# Shaping a minibinder against the ribonucleotide reductase large subunit

The target was a segment of the large subunit of ribonucleoside-diphosphate reductase, the enzyme that makes DNA building blocks. Its site was a largely helical surface mixing hydrophobic and polar side chains. No binding was measured here; every structure and effect was predicted.

Target sequence: MEEVHIDKITSRIKKLCYGLNMDFVDPVSITLKVISGIYSGVTTVELDNLAAETAATMTTDHPDYAVLAARLAISNLHKETKKQFSVM

Starting binder, 90 residues: SRAERREAERLRREAERLISEELARVGRAIMEGDIGEVVVTLEAVLEQARPVLEALIRAFPDDAEAIRTFIRSLRLNIRIVRRVARFYEQ

Backbone model:
Amino acid sequence: MEEVHIDKITSRIKKLCYGLNMDFVDPVSITLKVISGIYSGVTTVELDNLAAETAATMTTDHPDYAVLAARLAISNLHKETKKQFSVM
Amino acid sequence: SRAERREAERLRREAERLISEELARVGRAIMEGDIGEVVVTLEAVLEQARPVLEALIRAFPDDAEAIRTFIRSLRLNIRIVRRVARFYEQ
């Protein structure tokens, strides 16, 4: 039973917004959409992937969301690679 | 046996090195705004890592589900990047 921390989700997204037009890119909007789609027992991996997927859907709203989605996806892959293979 | 364990450790380290090195290149390409290069590099990562990951699954059934989950996550994130890359190709 995992607790979802909205502030952690938003903070992670904000860290990846460097250089983007923040007049149009809204990390809180992404977080709210992610929250609306989660369930009890969701894993951090699933949350990370949902955040990237959510940003990708918002690309039609502003092209900087495409950059953000790519950054989130790569950040997810770095985390997953380290998690799976660095602990021995 | 010890030999099998050492070979598994080597295979695991090889997978980590290969994937991590290529993901670092991808990170730099994203910072430079080169989304097309990102897609090409990620597809190459999957192609290069797949045989190593599949060998790990065959050698270590107890770890197989975790490795399959990782492959699914890798494929999902590549698909996400491919989706957004279309907005830059047109």
């Amino acid at each position: 039973m995992e607790e979802v921390h909205i502030d952690k989700i938003t903070s992670r997204i904000k860290k990846l917004c460097y250089g983007l037009n923040m007049d149009f890119v809204d990390p809180v909007s992404i977080t709210l959409k992610v929250i609306s789609g989660i369930y009890s027992g969701v894993t951090t991996v699933e949350l990370d992937n949902l955040a990237a997927e959510t940003a990708a859907t918002m690309t039609t709203d502003h092209p900087d969301y495409a950059v953000l989605a790519a950054r989130l996806a790569i950040s997810n892959l770095h985390k997953e690679t380290k998690k799976q293979f660095s602990v021995m | 046996s010890r030999a099998e364990r050492r070979e598994a450790e080597r295979l695991r380290r090889e997978a980590e090195r290969l994937i991590s090195e290529e993901l670092a290149r991808v990170g730099r390409a994203i910072m430079e705004g080169d989304i097309g290069e990102v897609v090409v590099t990620l597809e190459a990562v999957l192609e290069q890592a797949r045989p190593v990951l599949e060998a790990l699954i065959r050698a270590f059934p107890d770890d197989a589900e975790a490795i399959r989950t990782f492959i699914r996550s890798l494929r999902l994130n590549i698909r996400i990047v491919r989706r957004v890359a279309r907005f830059y190709e047109q």

The binder faced the site mainly with its first and third helices. Each candidate changed the best binder so far, the incumbent, and was compared with it. Residues below belong to the binder unless assigned to the target.

## 1. Ile19→Tyr, Leu23→Ser and Val81→Met

In the first helix, Ile19 lay against target Thr81, and Leu23 against target Leu77 and His78; the third helix's Val81 met target Ala70. In our computational screen, the changes were predicted to weaken binding greatly. No reliable bound structure emerged. Crowding by tyrosine or lost hydrophobic contact at serine could have been responsible.

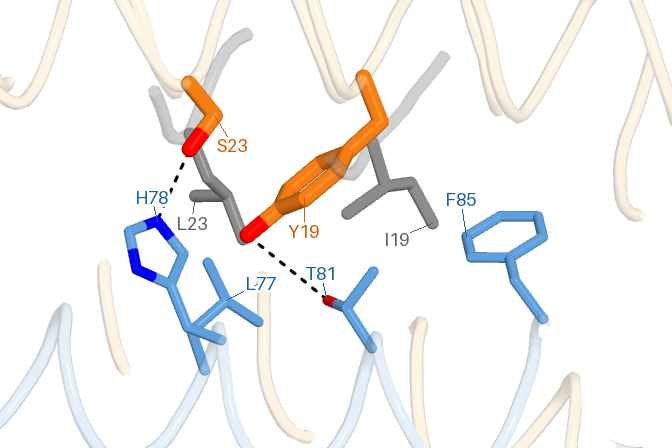
Ile19→Tyr and Leu23→Ser near target Leu77, His78 and Thr81, with old side chains gray, new ones orange and target residues blue. In every panel, a dashed line is a polar contact in that particular model; the text follows the consensus of the predictions, so the two can differ.

## 2. Leu23→Asn, Asn77→Glu and Ile80→Val

Leu23 covered target Leu77 and His78. In the third helix, Asn77 hydrogen-bonded to target Asn49 and Asn76, and Ile80 touched target Ala52 and Glu53. Seemingly, this variant's predicted affinity was far below the incumbent's. It could not be placed confidently, perhaps because polar or charged groups now faced target Leu77.

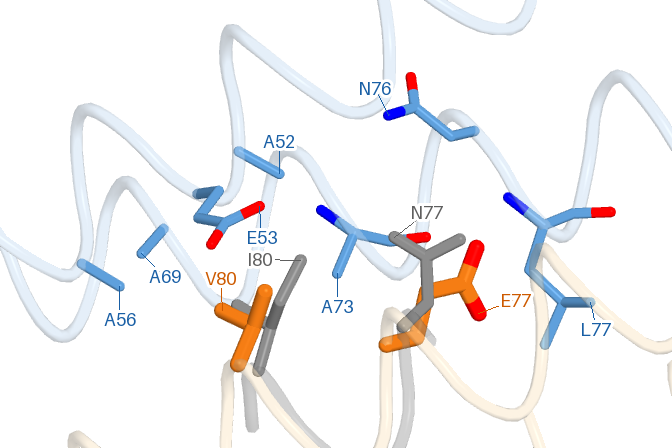
Ile80→Val and Asn77→Glu near target Ala52, Glu53, Asn76 and Leu77.

## 3. Leu76→Ile

Leu76, in the third helix, rested on target Asn49. I'd call this change about neutral for predicted binding, and the incumbent stayed. Isoleucine kept the contact, suggesting that branching mattered little here.

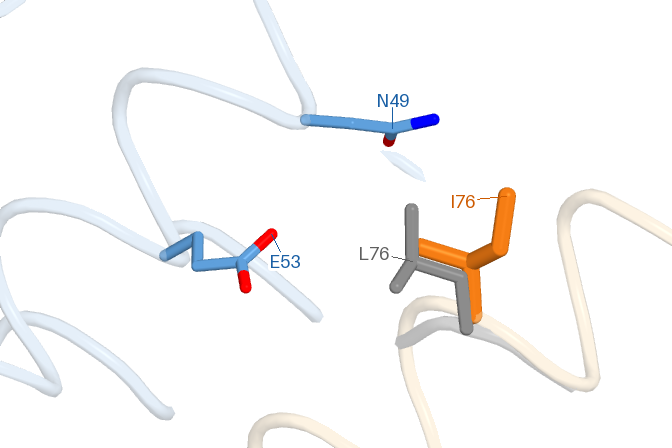
Leu76→Ile beside target Asn49 and Glu53.

## 4. Arg12→Glu, Leu76→Lys and Phe87→Tyr

Arg12, in the first helix, touched target Phe85, while Leu76 and Phe87, in the third, touched target Asn49 and Thr59. The binder bearing these changes was predicted to engage less tightly than the incumbent. All three contacts persisted and Glu12 added target Met88, but Leu53 lost target Phe85. That lost packing may have contributed, though no single change could be blamed.

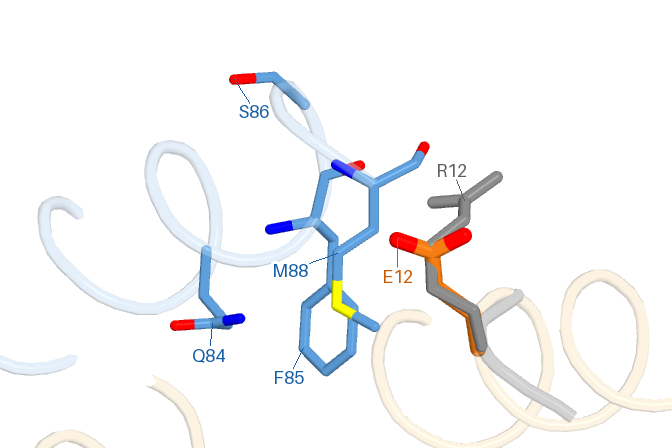
Arg12→Glu near target Phe85 and Met88.

## 5. Ile19→Arg and Ile67→Gln

Ile19 packed against target Thr81, and the third helix's Ile67 grazed target Gln84. The pair was classified as strongly affinity-reducing in the prediction. No dependable complex was obtained. Both changes replaced hydrophobic side chains with polar ones, which are costly to bury.

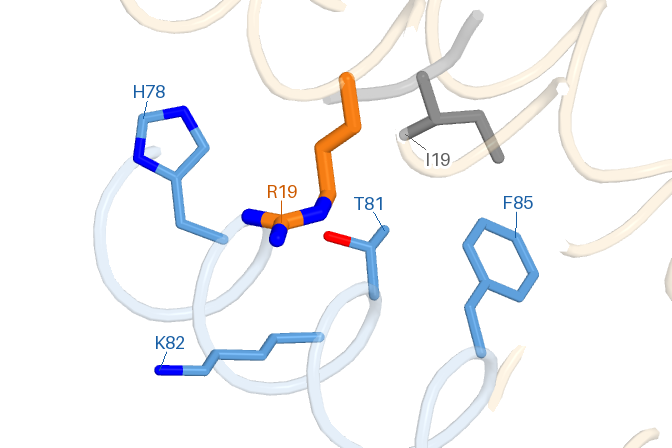
Ile19→Arg near target His78, Thr81, Lys82 and Phe85.

## 6. Asn77→Met

Besides its hydrogen bonds, Asn77 packed against target Ala73 and Leu77. Methionine was predicted to disfavor complex formation. The bound arrangement became uncertain, probably because a longer, nonpolar side chain could not replace the amide's bonding.

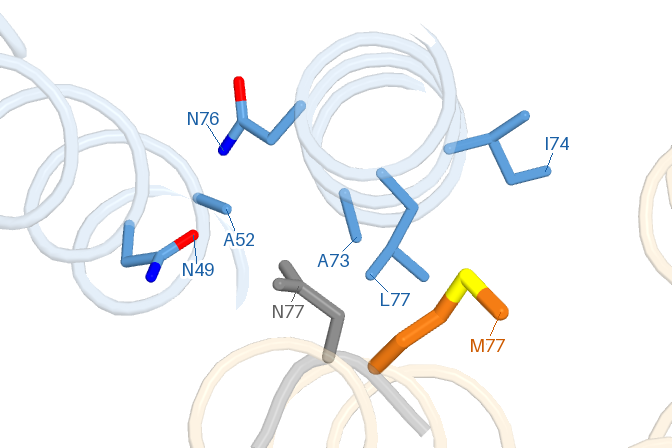
Asn77→Met among target Asn49, Ala73, Asn76 and Leu77.

## 7. Arg12→Ala and Ile35→Phe

Arg12 leaned on target Phe85, and Ile35, in the second helix, only brushed target Ala70. Our screen predicted stronger binding, making this the incumbent. Ala12 met target Met88, Phe35 covered target Val67 and Ala70, and Ser73 gained a hydrogen bond to target Glu80. The ring plausibly filled hydrophobic space beyond isoleucine's reach, although neither change was tested alone.

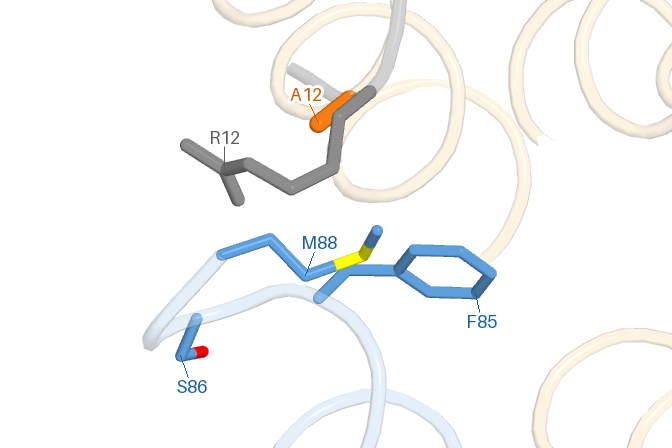
Arg12→Ala near target Phe85, Ser86 and Met88.

## 8. Phe60→Met, Leu76→Met and Arg83→Trp

Phe60, in a loop, touched target Met88, and Leu76 touched target Asn49. The third helix's Arg83 skimmed target Glu53, Ala56 and Thr57. The variant's computed affinity seemed about the same, so the incumbent stood. Met60 kept its partner, Met76 added target Glu53, and Trp83 lay on target Ala56 and Thr59. Losses elsewhere, including Tyr88's hydrogen bond to the backbone of target Pro63, may have offset these gains.

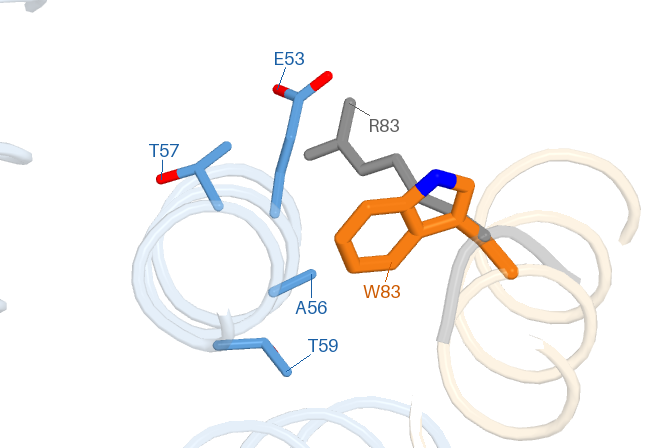
Arg83→Trp near target Glu53, Ala56, Thr57 and Thr59.

## 9. Ser20→Leu and Leu76→Ile

Ser20, in the first helix, scarcely reached target His78 and Thr81, while Leu76 sat on target Asn49. I'd call the pair a winner for predicted binding, and both were carried forward. Leu20 packed against target His78, Thr81 and Lys82, whereas Ile76 loosened its contact and Tyr88 lost its backbone hydrogen bond. Since Leu76→Ile alone had been neutral, the larger nonpolar surface of Leu20 probably supplied the gain.

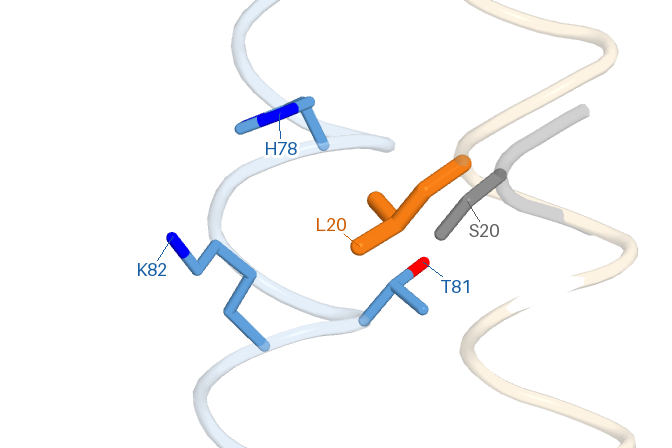
Ser20→Leu beside target His78, Thr81 and Lys82.

## 10. Ile80→Val

Ile80 contacted target Ala52 and Glu53. The binder bearing valine was predicted to engage more tightly and became the incumbent. Val80 kept both partners and added target Ala69 and Ala73, while Leu42 reached target Leu77. A smaller side chain may have let the helix settle closer to these alanines.

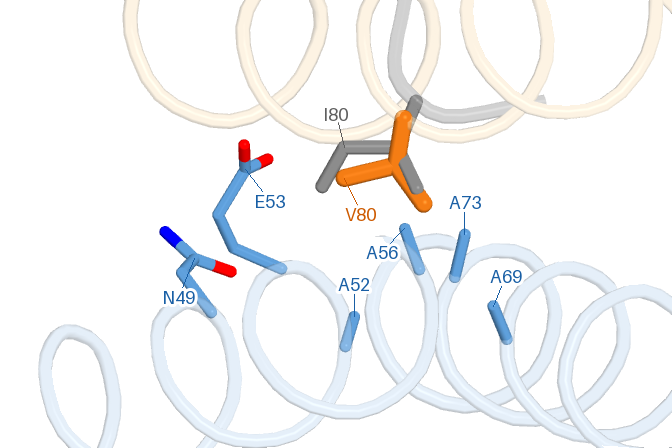
Ile80→Val among target Ala52, Glu53, Ala69 and Ala73.

## 11. Asn77→Asp and Val81→Met

Asn77 still bonded to target Asn49 and Asn76, while Val81 lightly touched target Ala70 and Ala73. The prediction classified the pair as affinity-reducing. Met81 packed on target Ala70, but Asp77 retained only target Ala73. The missing hydrogen bonds may have outweighed a new salt bridge between Glu16 and target Lys82.

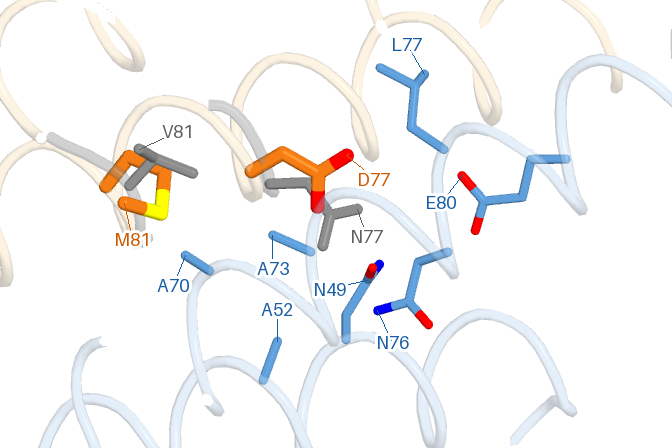
Asn77→Asp and Val81→Met near target Asn49, Ala70, Ala73 and Asn76.

## 12. Ala66→Gly, Val81→Met and Phe87→Thr

Along the third helix, Ala66 grazed target Gln84, Val81 grazed target Ala70 and Ala73, and Phe87 covered target Thr59 and Thr60. These changes likely favored complex formation in the model, and all entered the incumbent. Gly66 and Thr87 kept the old contacts, while Met81 packed against both alanines. Methionine's reach offered a plausible explanation, but its contribution was not isolated.

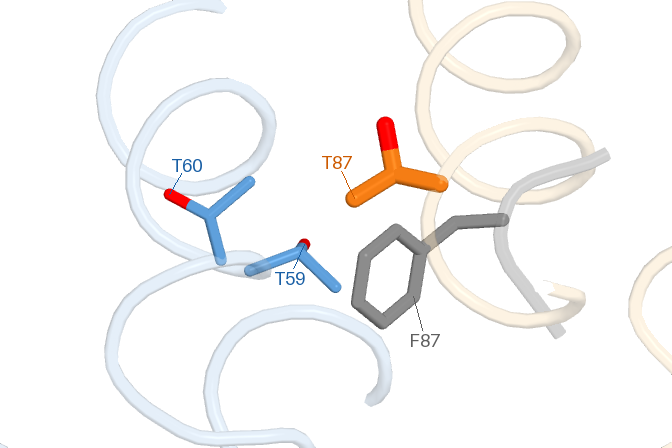
Phe87→Thr beside target Thr59 and Thr60.

## 13. Glu65→Arg, Thr69→Gln and Phe70→Ile

In the third helix, Glu65 and Thr69 had no lasting target contact, whereas Phe70 lay across target Glu80, Thr81 and Phe85. Our screen predicted essentially unchanged binding, and the incumbent remained. Arg65 stayed clear, Gln69 reached target Val45, and Ile70 shifted to target Gln84. New packing by Phe60 and Ile67 on target Met88 may have compensated for the missing ring.

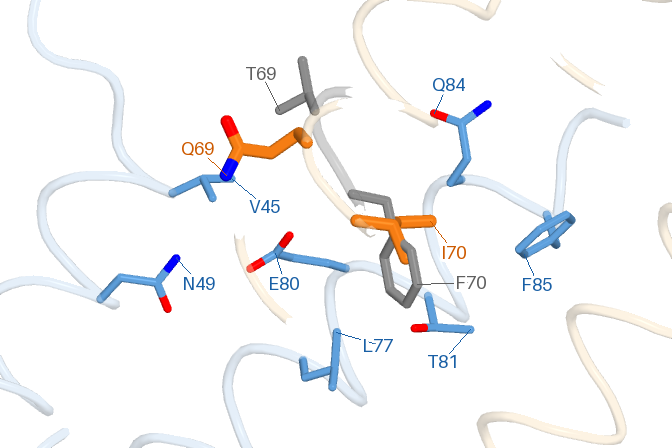
Phe70→Ile and Thr69→Gln near target Val45, Glu80, Gln84 and Phe85.

## 14. Asn77→Asp

In this incumbent, Asn77 bonded to target Asn49 and touched target Ala73 and Leu77. The variant's predicted affinity appeared lower than the incumbent's. Asp77 kept only target Ala73, and Ser73 lost its bond to target Glu80. Aspartate matches asparagine in size but is charged and lacks its side-chain hydrogen-bond donor, so chemistry was the likely problem.

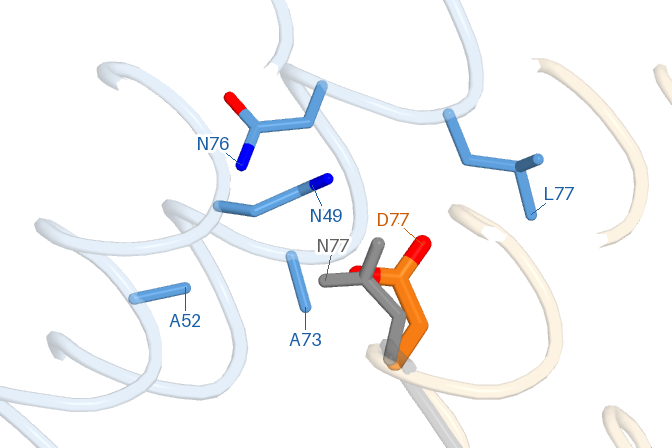
Asn77→Asp among target Asn49, Ala73, Asn76 and Leu77.

## 15. Thr69→Gln

Thr69 made no persistent contact with the target. I'd call glutamine roughly neutral for predicted binding, so it was not kept. It reached target Val45, but this apparently peripheral contact added little.

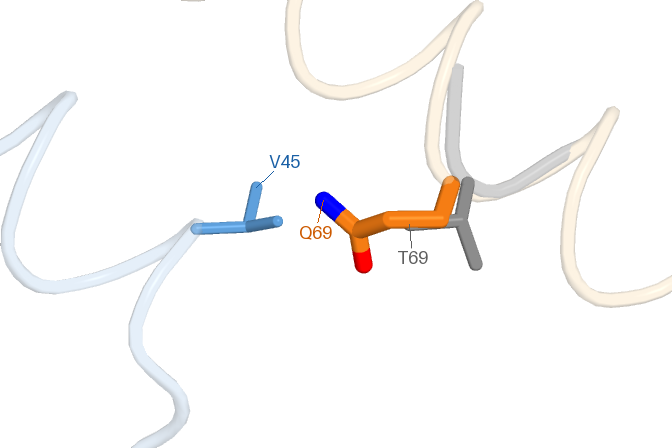
Thr69→Gln beside target Val45.

## 16. Ile67→Leu and Asn77→Asp

Ile67 now packed against target Gln84, and Asn77 bonded to target Asn49. The binder bearing both changes was predicted to engage far less tightly than the incumbent. Asp77 again lost that bond, while Leu67 added target Phe85 and Met88. The drop exceeded that of aspartate alone, implicating leucine in this combination, though its contacts did not explain why.

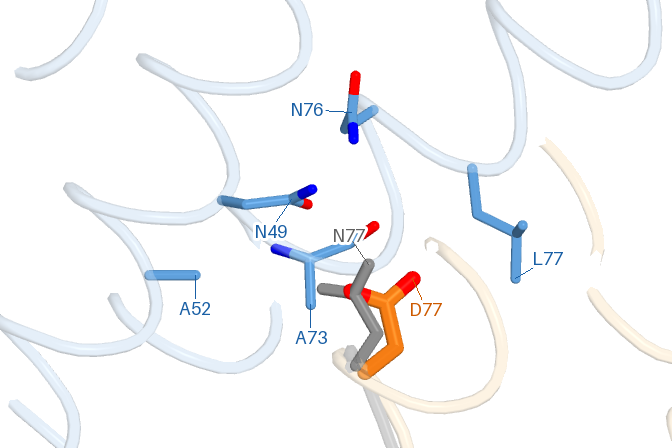
Asn77→Asp near target Asn49, Ala73 and Leu77.

## 17. Ala15→Phe, Leu56→Phe and Val84→Ser

Ala15, in the first helix, touched target Phe85; Leu56, in the second, touched target Phe85 and Met88; and Val84, in the third, touched target Ala56 and Ala66. This set was classified as strongly affinity-reducing in the prediction. Phe15 kept its partner, Phe56 lost target Phe85, and Ser84 bonded to the backbone of target Ala66 but left target Ala56. Crowding by the rings and poorer hydrophobic packing by serine were both possible causes.

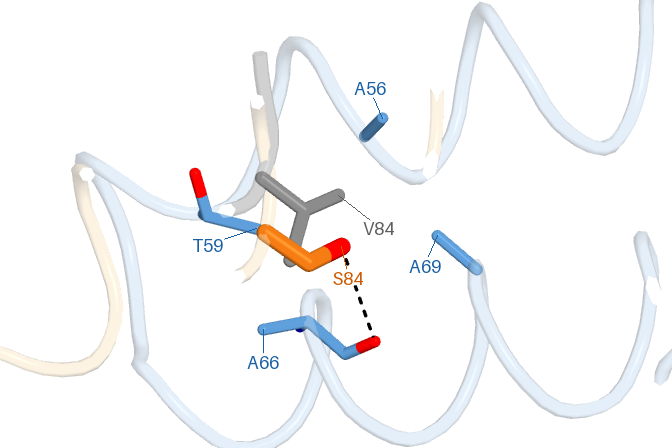
Val84→Ser near target Ala56, Thr59, Ala66 and Ala69.

## What this target wants from a binder

The best design was candidate 12, which carried Arg12→Ala, Ser20→Leu, Ile35→Phe, Ala66→Gly, Leu76→Ile, Ile80→Val, Val81→Met and Phe87→Thr. Its modelled interface was confident, and its predicted binding far exceeded the starting binder's.

Final binder: SRAERREAERLAREAERLILEELARVGRAIMEGDFGEVVVTLEAVLEQARPVLEALIRAFPDDAEGIRTFIRSLRINIRVMRRVARTYEQ

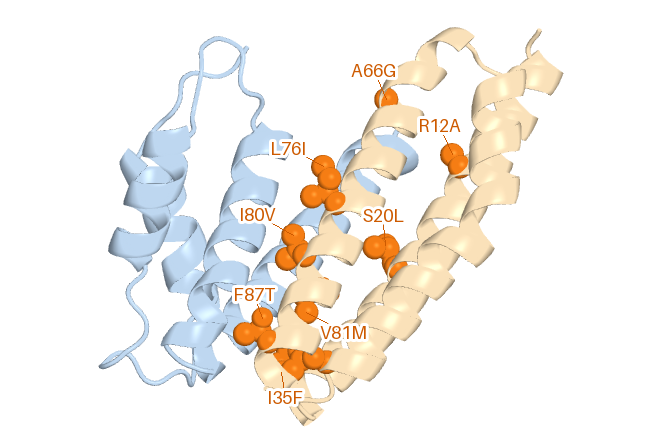
The final complex, with the target pale blue, the binder pale orange and side chains differing from the start as orange spheres.

The predictions favored aliphatic side chains at binder positions 19, 20 and 23, covering target Leu77, His78 and Thr81, and Ala15, Leu53 and Leu56 around target Phe85. Over the target's alanine-rich face, they favored small, nonpolar Val80, alongside Val84 and the longer reach of Phe35 and Met81, the last two supported only in combinations. The clearest polar preference was Asn77, a neutral amide bonding to target Asn49. Positions 69 and 76 tolerated modest changes.

The predictions argued against acids or methionine at position 77. Less directly, they discouraged polar replacements at 19, 23 and 84, replacing Ile67, and adding aromatic bulk around target Phe85. Extra contacts alone did not reliably improve predicted binding; side chains whose size and polarity suited the opposing surface fared best.